# Supplementary Note: Sequence variants of an antibody Fv at the surface of L-rhamnose mutarotase

The target is bacterial L-rhamnose mutarotase.

Target sequence: MDLKRVGSVIEIKADQIEHYRELHANQWDSITSALSKACLSNYSIYLRQLPDKKYYLFSYFEYTGTNFEQDMALLGDNADVQAWWDICKPMHLPFSDRAEGEWWASMDEVFHQD

Parent Fv, heavy chain (H:) then light chain (L:), each numbered sequentially from its first residue: VH: EVQLQESGAELMKPGASVKISCKATGYTYKYLPIEWIKQRPGHSLEWIGEIFIIFGTAYYNEKVKGKVTFTADASSNTAYMQLSSLTSEDSAVYYCARHIGDEDYWGQGTTLTVSS VL: DIELTQSPATLSVTPGDSVSLSCRASQSVSKFLHWYQQKSHESPRLLIKYAKTLLSGIPSRFSGSGSGTDFTLSINSVETEDFGVYFCQQEDQEPYTFGGGTKLDIK

This is the structural model for those sequences.
Amino acid sequence: MDLKRVGSVIEIKADQIEHYRELHANQWDSITSALSKACLSNYSIYLRQLPDKKYYLFSYFEYTGTNFEQDMALLGDNADVQAWWDICKPMHLPFSDRAEGEWWASMDEVFHQD
Amino acid sequence: EVQLQESGAELMKPGASVKISCKATGYTYKYLPIEWIKQRPGHSLEWIGEIFIIFGTAYYNEKVKGKVTFTADASSNTAYMQLSSLTSEDSAVYYCARHIGDEDYWGQGTTLTVSS
Amino acid sequence: DIELTQSPATLSVTPGDSVSLSCRASQSVSKFLHWYQQKSHESPRLLIKYAKTLLSGIPSRFSGSGSGTDFTLSINSVETEDFGVYFCQQEDQEPYTFGGGTKLDIK
Repeated sequence: MDLKRVGSVIEIKADQIEHYRELHANQWDSITSALSKACLSNYSIYLRQLPDKKYYLFSYFEYTGTNFEQDMALLGDNADVQAWWDICKPMHLPFSDRAEGEWWASMDEVFHQD
Repeated sequence: EVQLQESGAELMKPGASVKISCKATGYTYKYLPIEWIKQRPGHSLEWIGEIFIIFGTAYYNEKVKGKVTFTADASSNTAYMQLSSLTSEDSAVYYCARHIGDEDYWGQGTTLTVSS
Repeated sequence: DIELTQSPATLSVTPGDSVSLSCRASQSVSKFLHWYQQKSHESPRLLIKYAKTLLSGIPSRFSGSGSGTDFTLSINSVETEDFGVYFCQQEDQEPYTFGGGTKLDIK
């Protein structure tokens, strides 16, 4: 069983930060269930204002399943997940240079220690 | 049943201001924005911007800066769009819309006519 | 702003024909491209989101394909209810933009 670690970044609209906090403090049970069924765990989202005065979200999660692409595809077919994303995406400012198909931009892992 | 109901057609003089409403009824999500879309006769659709009703937070197409102001009344689940300093270029149908999941909701459109 | 160019501007067909409508973006919009239908005197209706995903209730004769800069909406065996104008829209970057539309007319 291979553990996959995923780190990602996106800009958030500054005046949406408090809305975003409230939304995630009241996470839907159906979303947490869907994430667990997709074998996602240790899912954290961090917020930081950088020296450019913009606000960025940094996320991390771990995947413990056997077919990442299939599990992510099934996650994306979930109606509540789609609704959740439709609420959250307008709060984001996605990077124009992100990879094909991405909303959050992937980050390279440069170090890991068990 | 979810519905978006817009205010009625408006006939205005150049230089005036007008306020168009969009009331959401039925089930709605607290954080879902209302989108505003402009369509001039014989032209494509133009995204004007969006407003998050619960907090009154608005985002605009840069092309409408200074022309359009969004406001909201969270208690009545109503979004408003005010257009100022009207010109004939503002004559259009204005739609409000809300999209979530596989659901797509549009107001019926508010026709604004600005004539000298 | 990301410019979307739709072609042809008008397409005249007989019910039963199969057609393809093109949308080209001035820069990649990845999969973040949507298709709307607007019939005469009606509000637009979302048909396809994320280039390929049909909304609930949309007939299976509609399909979408493409990614990046080139996108196609296909209608297999056009029905009389399908005549109207079709718009593509990108949501890759604000401001969201629409194509100029393709009018599907009865021949």

All structures and rankings below are computed, and no effect described here has been tested at the bench.

## CDR-H1 and CDR-H2 over the target's helices

The first variant carries H:Y31→L in CDR-H1. In the parent sequence, H:Y31 packs against target H19, E22, L23, I87 and M91, and also hydrogen-bonds to E22. The variant ranks level with the parent sequence, which is retained. H:L31 keeps only the packing on target L23 and I87. A plausible reason for the small effect is that leucine still offers an apolar side chain to these two apolar residues.

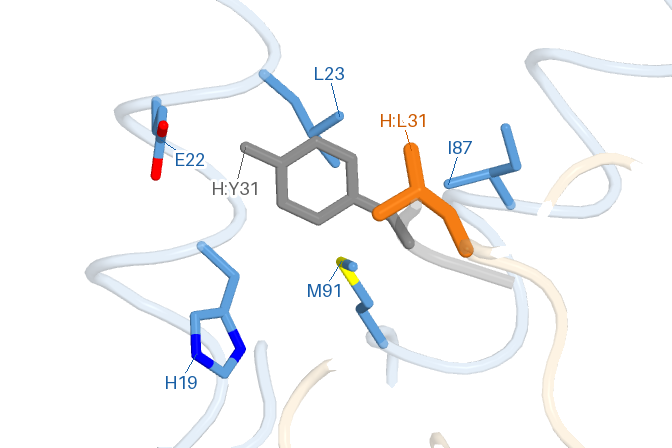
H:Y31→L with target residues H19, E22, L23, I87 and M91; the old side chain is gray, the new one orange and the target's residues blue. These views use one predicted model apiece and draw its polar contacts as dashes; the discussion ignores those that don't recur across predictions.

The next variant carries H:F55→Y in CDR-H2, where H:F55 packs on target H19. Its predicted affinity is essentially unchanged, and the parent sequence stands. H:Y55 keeps the packing on H19 and adds a hydrogen bond to target E22, while nearby H:Y59 loses its hydrogen bond to target D15. The gain and the loss may roughly cancel.

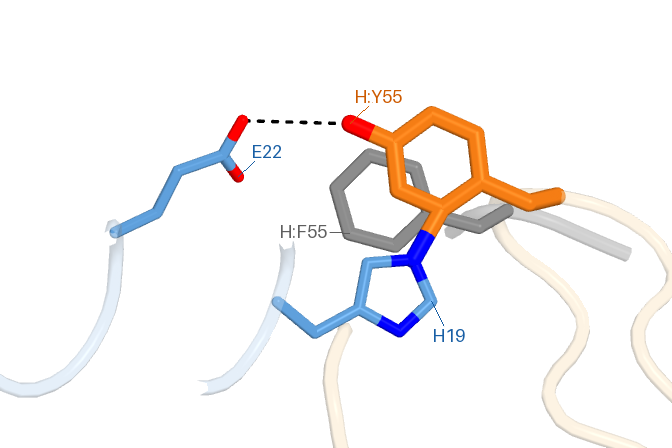
H:F55→Y with target residues H19 and E22.

A combined variant carries H:Y59→H + H:H99→R + L:Q93→F. H:Y59 packs on target K13 and hydrogen-bonds to D15 and Q16; H:H99 only grazes D86; L:Q93 packs on S96 and its side chain hydrogen-bonds to the backbone of P94. The variant ranks lower than the parent sequence and is dropped. H:R99 forms a salt bridge with target D86, but H:H59 no longer bonds to Q16, and L:F93 keeps only the packing on S96. The lost polar contacts may outweigh the new ion pair, though the mutations cannot be separated.

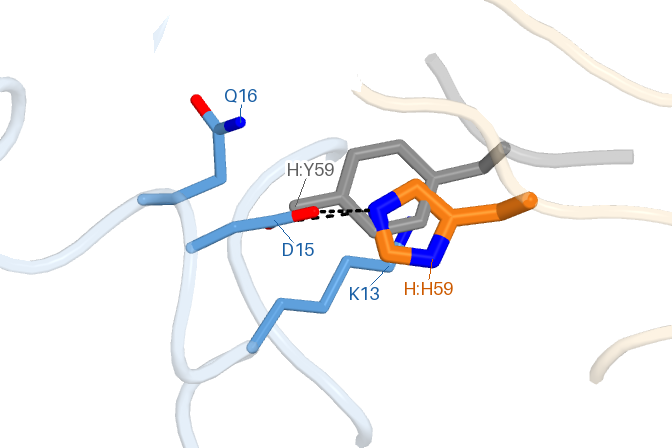
H:Y59→H with target residues K13, D15 and Q16.

## Light-chain loops at the target's 96–102 segment and at K13

The next variant carries L:S30→Q in CDR-L1. The side chain of L:S30 hydrogen-bonds to the backbone of target G101. This mutation is predicted to destabilize the complex strongly, and the parent sequence is kept. Yet L:Q30 appears well engaged: it hydrogen-bonds to the backbone of target A99, G101 and E102 and packs on E100 and G101. Nearby, L:Y50 exchanges its hydrogen bond to target K89 for one to D86. The contacts do not explain the large penalty.

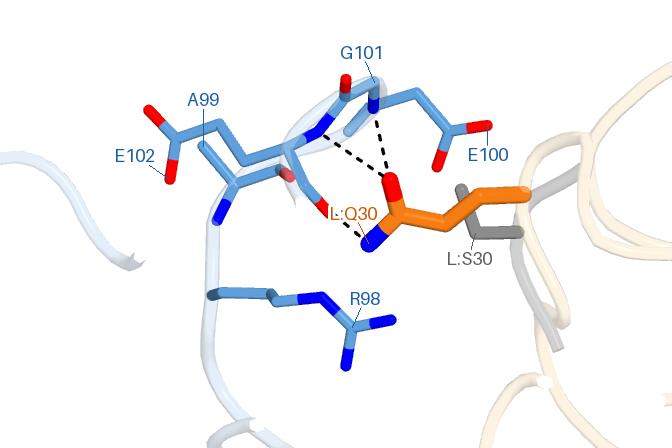
L:S30→Q with target residues R98, A99, E100, G101 and E102.

In CDR-L3, the next variant carries L:E94→V. L:E94 forms a salt bridge with target K13. The variant is inferior by the score, so glutamate stays. L:V94 makes no lasting contact with the target, and two neighboring hydrogen bonds also vanish, from H:Y59 to target Q16 and from L:Q93 to the backbone of P94. The likely reason is charge: valine cannot pair with a lysine.

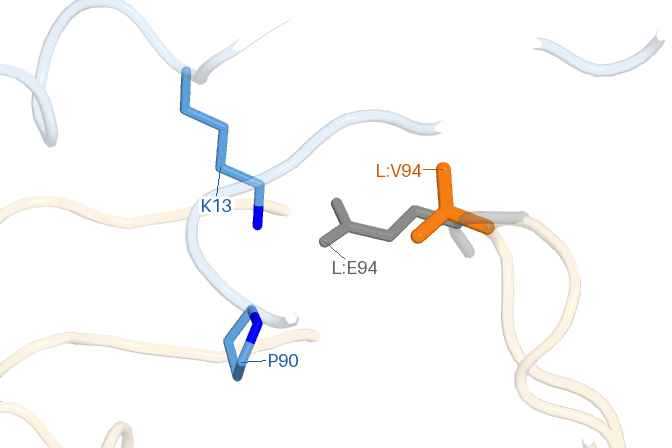
L:E94→V with target residues K13 and P90.

Position 30 of the light chain is then revisited with L:S30→K, again replacing a serine that bonds to the backbone of target G101. This variant ranks on a par with the parent sequence, which is not replaced. L:K30 hydrogen-bonds to the backbone of target S96 and packs on R98 and E100, but it also brings its positive charge close to that of R98. Farther away, H:Y31 loses its packing on target H19 and M91. The new contacts may offset the charge repulsion and the losses; they do not reveal why lysine is tolerated here so much better than glutamine.

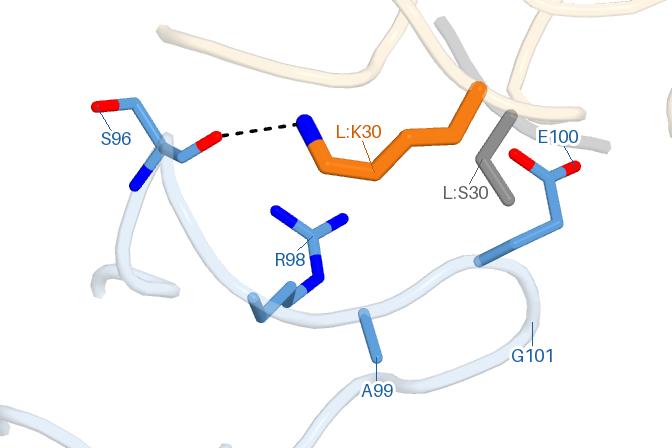
L:S30→K with target residues S96, R98, A99, E100 and G101.

## CDR-H2 around target D15, Q16 and H19

The next variant carries H:F55→Q, at the position where phenylalanine packs on target H19. The mutation is expected to enhance affinity, and H:Q55 enters the parent sequence. Its side chain still packs on H19 and now hydrogen-bonds to H19, to Q16 and to the backbone of target D15, while H:Y59 gives up its bond to D15. A polar side chain probably suits this polar patch.

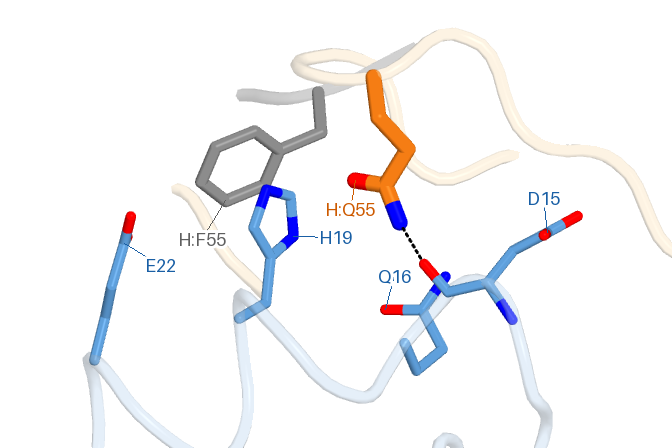
H:F55→Q with target residues D15, Q16, H19 and E22.

With H:Q55 in place, a variant carries H:Y59→D. H:Y59 now packs on target K13 and hydrogen-bonds to Q16. The predicted stability of the complex hardly moves, and tyrosine remains for now. H:D59 still packs on K13 and forms a salt bridge with it, but its bond to Q16 is gone; H:T57 bonds to Q16 instead. Trading a neutral hydrogen bond for an ion pair may leave the balance much as it was.

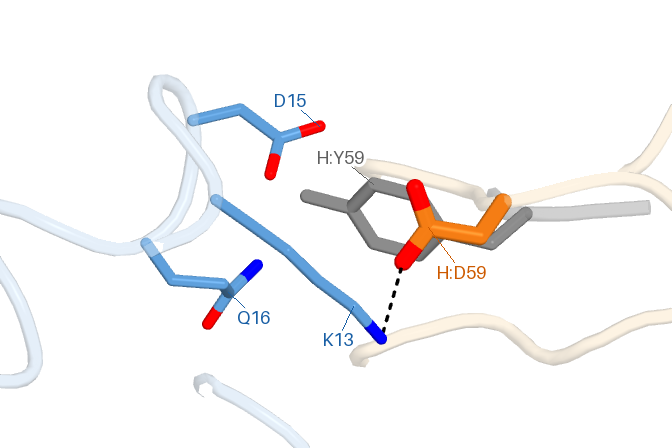
H:Y59→D with target residues K13, D15 and Q16.

## Both chains, from target R98 to H19

The next variant carries L:D92→N in CDR-L3. L:D92 forms a salt bridge with target R98 and also bonds to it through its own backbone. The variant is neither superior nor inferior by the score, and aspartate is retained. L:N92 keeps the backbone bond and replaces the salt bridge with a side-chain hydrogen bond to R98. Neighboring L:Q93 loses its contacts with target P94 and S96. The polar amide may be an adequate substitute for the charge here.

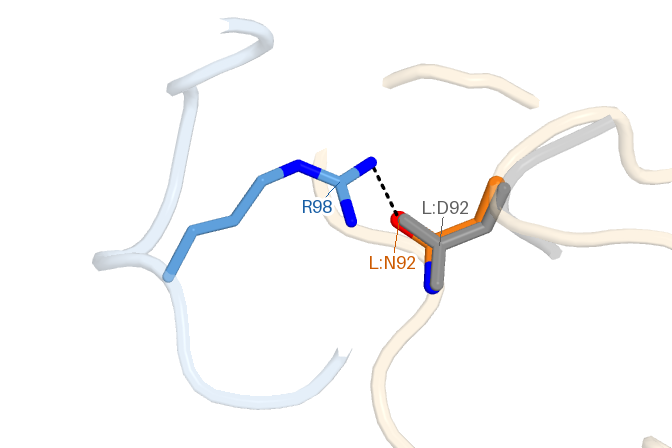
L:D92→N with target residue R98.

A combined variant carries H:Q55→S + H:Y59→T + L:Y50→R. H:Q55 makes the bonds to target D15, Q16 and H19 described above, H:Y59 packs on K13 and bonds to Q16, and L:Y50 hydrogen-bonds to D86 and K89. Together the mutations are expected to reduce affinity, and all are discarded. H:S55 barely reaches Q16 and H19, and H:T59 barely reaches K13. L:R50 gains a salt bridge with target D86 but sits near the like charge of K89. The shorter side chains in CDR-H2 probably contribute, though no mutation is isolated.

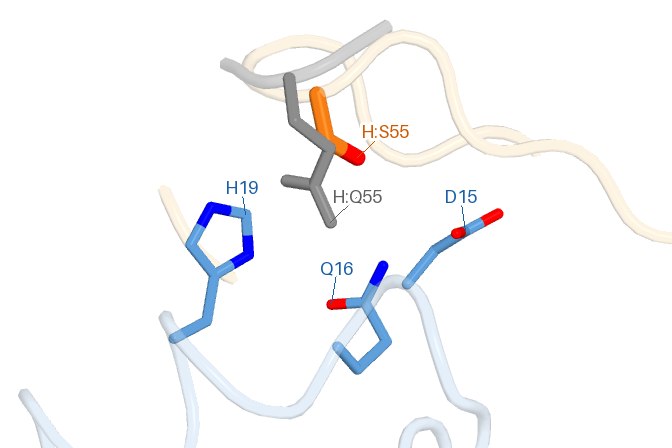
H:Q55→S with target residues D15, Q16 and H19.

Another combination carries H:Y59→H + H:I100→T + L:S30→T. H:Y59 contacts target K13 and Q16, H:I100 packs on A83 and I87, and L:S30 bonds to the backbone of G101. The variant ranks far lower, and the parent sequence is unchanged. H:H59 keeps only the packing on K13, H:T100 has no stable contact with the target, and L:T30 packs on G101 without the hydrogen bond. Loss of apolar packing in CDR-H3 is one likely contributor, but the drop belongs to the set.

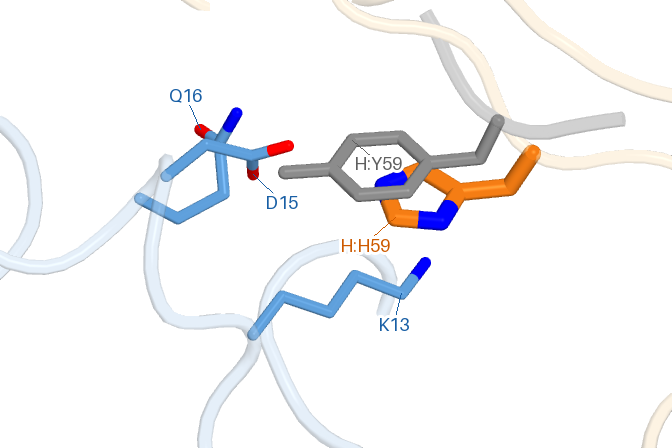
H:Y59→H with target residues K13, D15 and Q16.

In CDR-L1, a variant carries L:F32→A. L:F32 packs on target E102 and W103. The mutation is predicted to destabilize the complex, and phenylalanine is kept. L:A32 is left without stable target contact, and hydrogen bonds from L:Y50 to target K89 and from L:Q93 to the backbone of P94 disappear too. Alanine is probably too small to replace the aromatic ring.

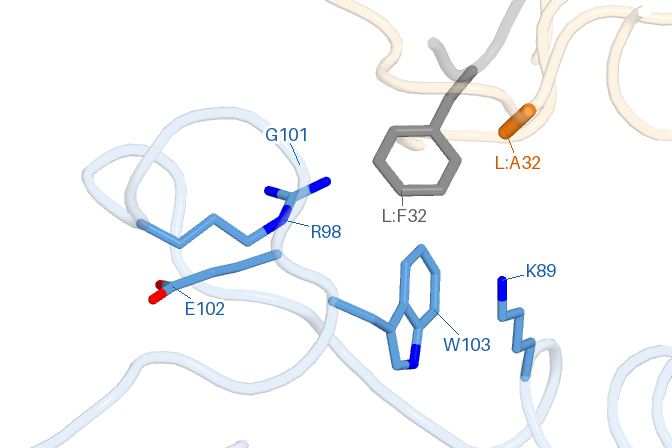
L:F32→A with target residues K89, R98, G101, E102 and W103.

## CDR-H2 beside target P90 and M91

The next variant rebuilds much of CDR-H2 with H:F52→Y + H:Q55→F + H:Y59→D. H:F52 packs on target Q16 and P90, H:Q55 bonds to D15, Q16 and H19, and H:Y59 packs on K13 and bonds to Q16. The combination is superior by the score, and all three residues join the parent sequence. H:Y52 packs on target Q16 and M91 and hydrogen-bonds to the backbone of I87; H:F55 packs on H19 and M91; H:D59 forms a salt bridge with K13. In CDR-H1, H:Y29 gains a hydrogen bond to target D80, while H:Y31 loses its bond to E22. Aromatic packing beside M91 may help, but the gain is shared.

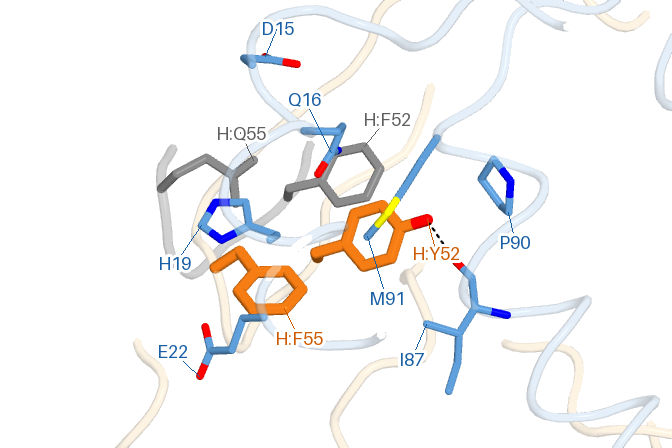
H:F52→Y and H:Q55→F with target residues D15, Q16, H19, E22, I87, P90 and M91.

A combination then carries H:Y29→K + H:Y52→L + L:Y50→M. H:Y29 packs on target W28 and A83 and bonds to D80, H:Y52 makes the contacts just described, and L:Y50 now merely grazes K89. The variant is predicted to destabilize the complex severely and is rejected. H:K29 and L:M50 have no stable target contact, and H:L52 only brushes I87 and M91. Losing aromatic, hydrogen-bonding side chains in the heavy chain is the probable cause, with the shares unresolved.

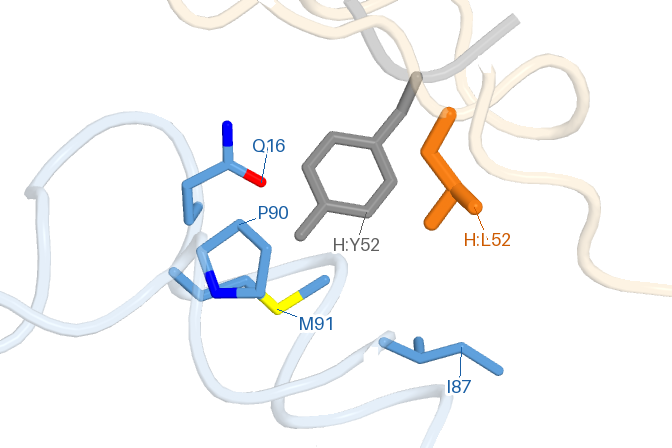
H:Y52→L with target residues Q16, I87, P90 and M91.

The next variant carries H:I53→P, also in CDR-H2, at a residue without stable contact to the target. It ranks about equal to the parent sequence, and isoleucine stays. H:P53 does not touch the target either. Around it, H:Y52 gains packing on target I87 and H:P33 loses packing on P90, an exchange that may be roughly neutral.

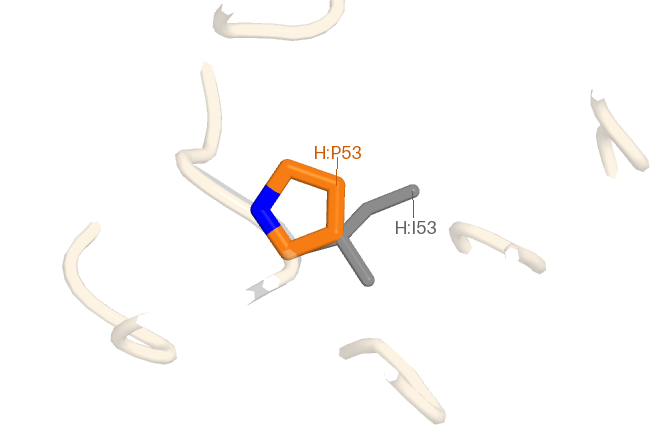
H:I53→P, with no target residue close enough to be drawn.

## CDR-H3 at target A83, and CDR-H2 again

The same proline appears in a combination, H:I34→L + H:I53→P + H:I100→V. H:I34 and H:I53 make no stable target contact, and H:I100 now only skims D86. This variant ranks higher, and all its mutations are carried forward. H:L34 and H:P53 remain out of contact, while H:V100 packs on target A83 and H:Y52 gains packing on I87. L:K49 loses its hydrogen bond to target Q82. The smaller valine may fit better beside A83, but the contribution of H:L34 is unknown and the gain cannot be assigned.

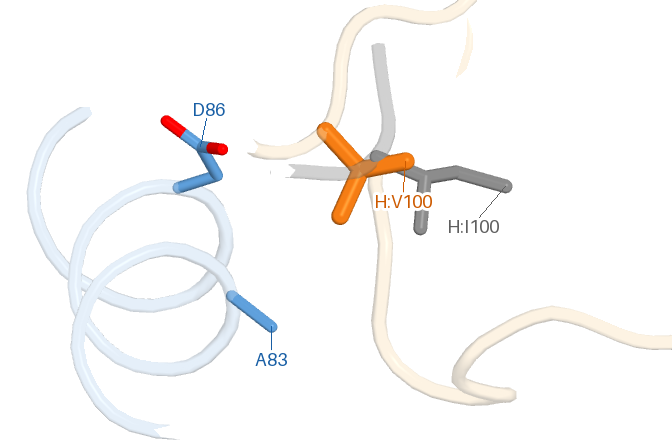
H:I100→V with target residues A83 and D86.

H:F55→Q now returns in the new context, where H:F55 packs on target H19, L23 and M91. Here it is expected to reduce affinity, and phenylalanine stays. H:Q55 packs on H19 and hydrogen-bonds to E22, but loses L23 and M91. Glutamine is probably a poor match for those two apolar residues.

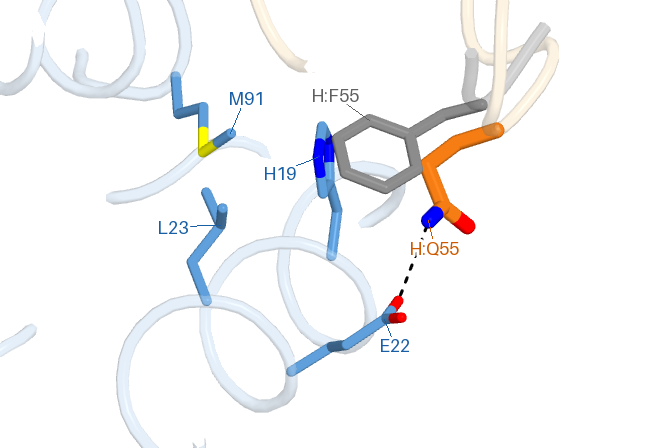
H:F55→Q with target residues H19, E22, L23 and M91.

The next combination carries H:Y29→L + H:F55→I + L:S28→Y. H:Y29 packs on target W28 and A83 and bonds to D80, H:F55 packs on H19, L23 and M91, and L:S28 barely meets E100. The variant ranks far below the parent sequence and is not adopted. The modelled binding pose shifts: H:L29 has no stable contact, H:I55 keeps only H19, and L:Y28 packs on target E100 and G101. The lost aromatic contacts in the heavy chain may matter most, but the shift and the joint mutations blur the cause.

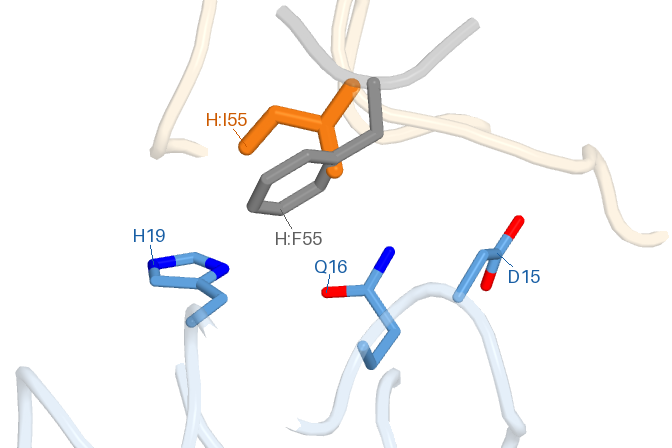
H:F55→I with target residues D15, Q16 and H19, the old binder laid onto the new pose.

The best-ranked sequence is therefore the parent carrying H:L34, H:Y52, H:P53, H:F55, H:D59 and H:V100. It is predicted to bind far better than the starting Fv, with a confidently modelled interface.

Best-ranked Fv: VH: EVQLQESGAELMKPGASVKISCKATGYTYKYLPLEWIKQRPGHSLEWIGEIYPIFGTADYNEKVKGKVTFTADASSNTAYMQLSSLTSEDSAVYYCARHVGDEDYWGQGTTLTVSS VL: DIELTQSPATLSVTPGDSVSLSCRASQSVSKFLHWYQQKSHESPRLLIKYAKTLLSGIPSRFSGSGSGTDFTLSINSVETEDFGVYFCQQEDQEPYTFGGGTKLDIK

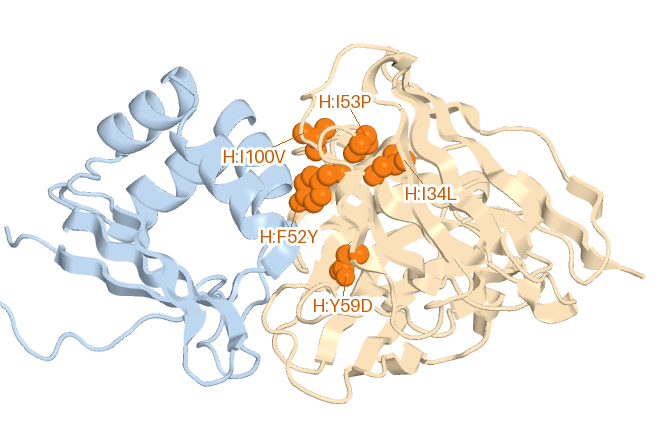
The whole complex, with the target pale blue, the binder pale orange and the side chains that differ from the starting Fv shown as orange spheres.

## What this target wants from a binder

The predictions favor an aromatic heavy-chain surface over the target's helices. Tyrosine at H:29 reaches W28, A83 and D80, and tyrosine at H:52 reaches Q16, I87, P90 and M91. Lysine or leucine at H:29 and leucine at H:52 appear only in combinations that rank far lower, so the warning against them is strong but not isolated. H:Y31 is more forgiving, since leucine ranks level in the starting context.

H:55 depends on its neighbors. Glutamine is favored when the position faces mainly H19 and nearby polar groups; phenylalanine is favored once L23 and M91 are within reach. Serine and isoleucine fare poorly, though only in combinations.

Target K13 favors acidic partners. Glutamate at L:94 is supported by a single mutation, whereas aspartate at H:59 is neutral alone and part of a successful set. At H:100, a small apolar residue near A83 looks preferable to threonine, again from combined mutations.

In the light chain, the predictions favor keeping the aromatic ring at L:32 against E102 and W103, and a polar residue at L:92 for R98, where aspartate and asparagine rank alike. Serine is the safe choice at L:30: lysine is tolerated, glutamine is strongly disfavored for reasons the contacts do not show, and threonine is untested alone. That position also cautions that additional modelled contacts do not guarantee a better ranking.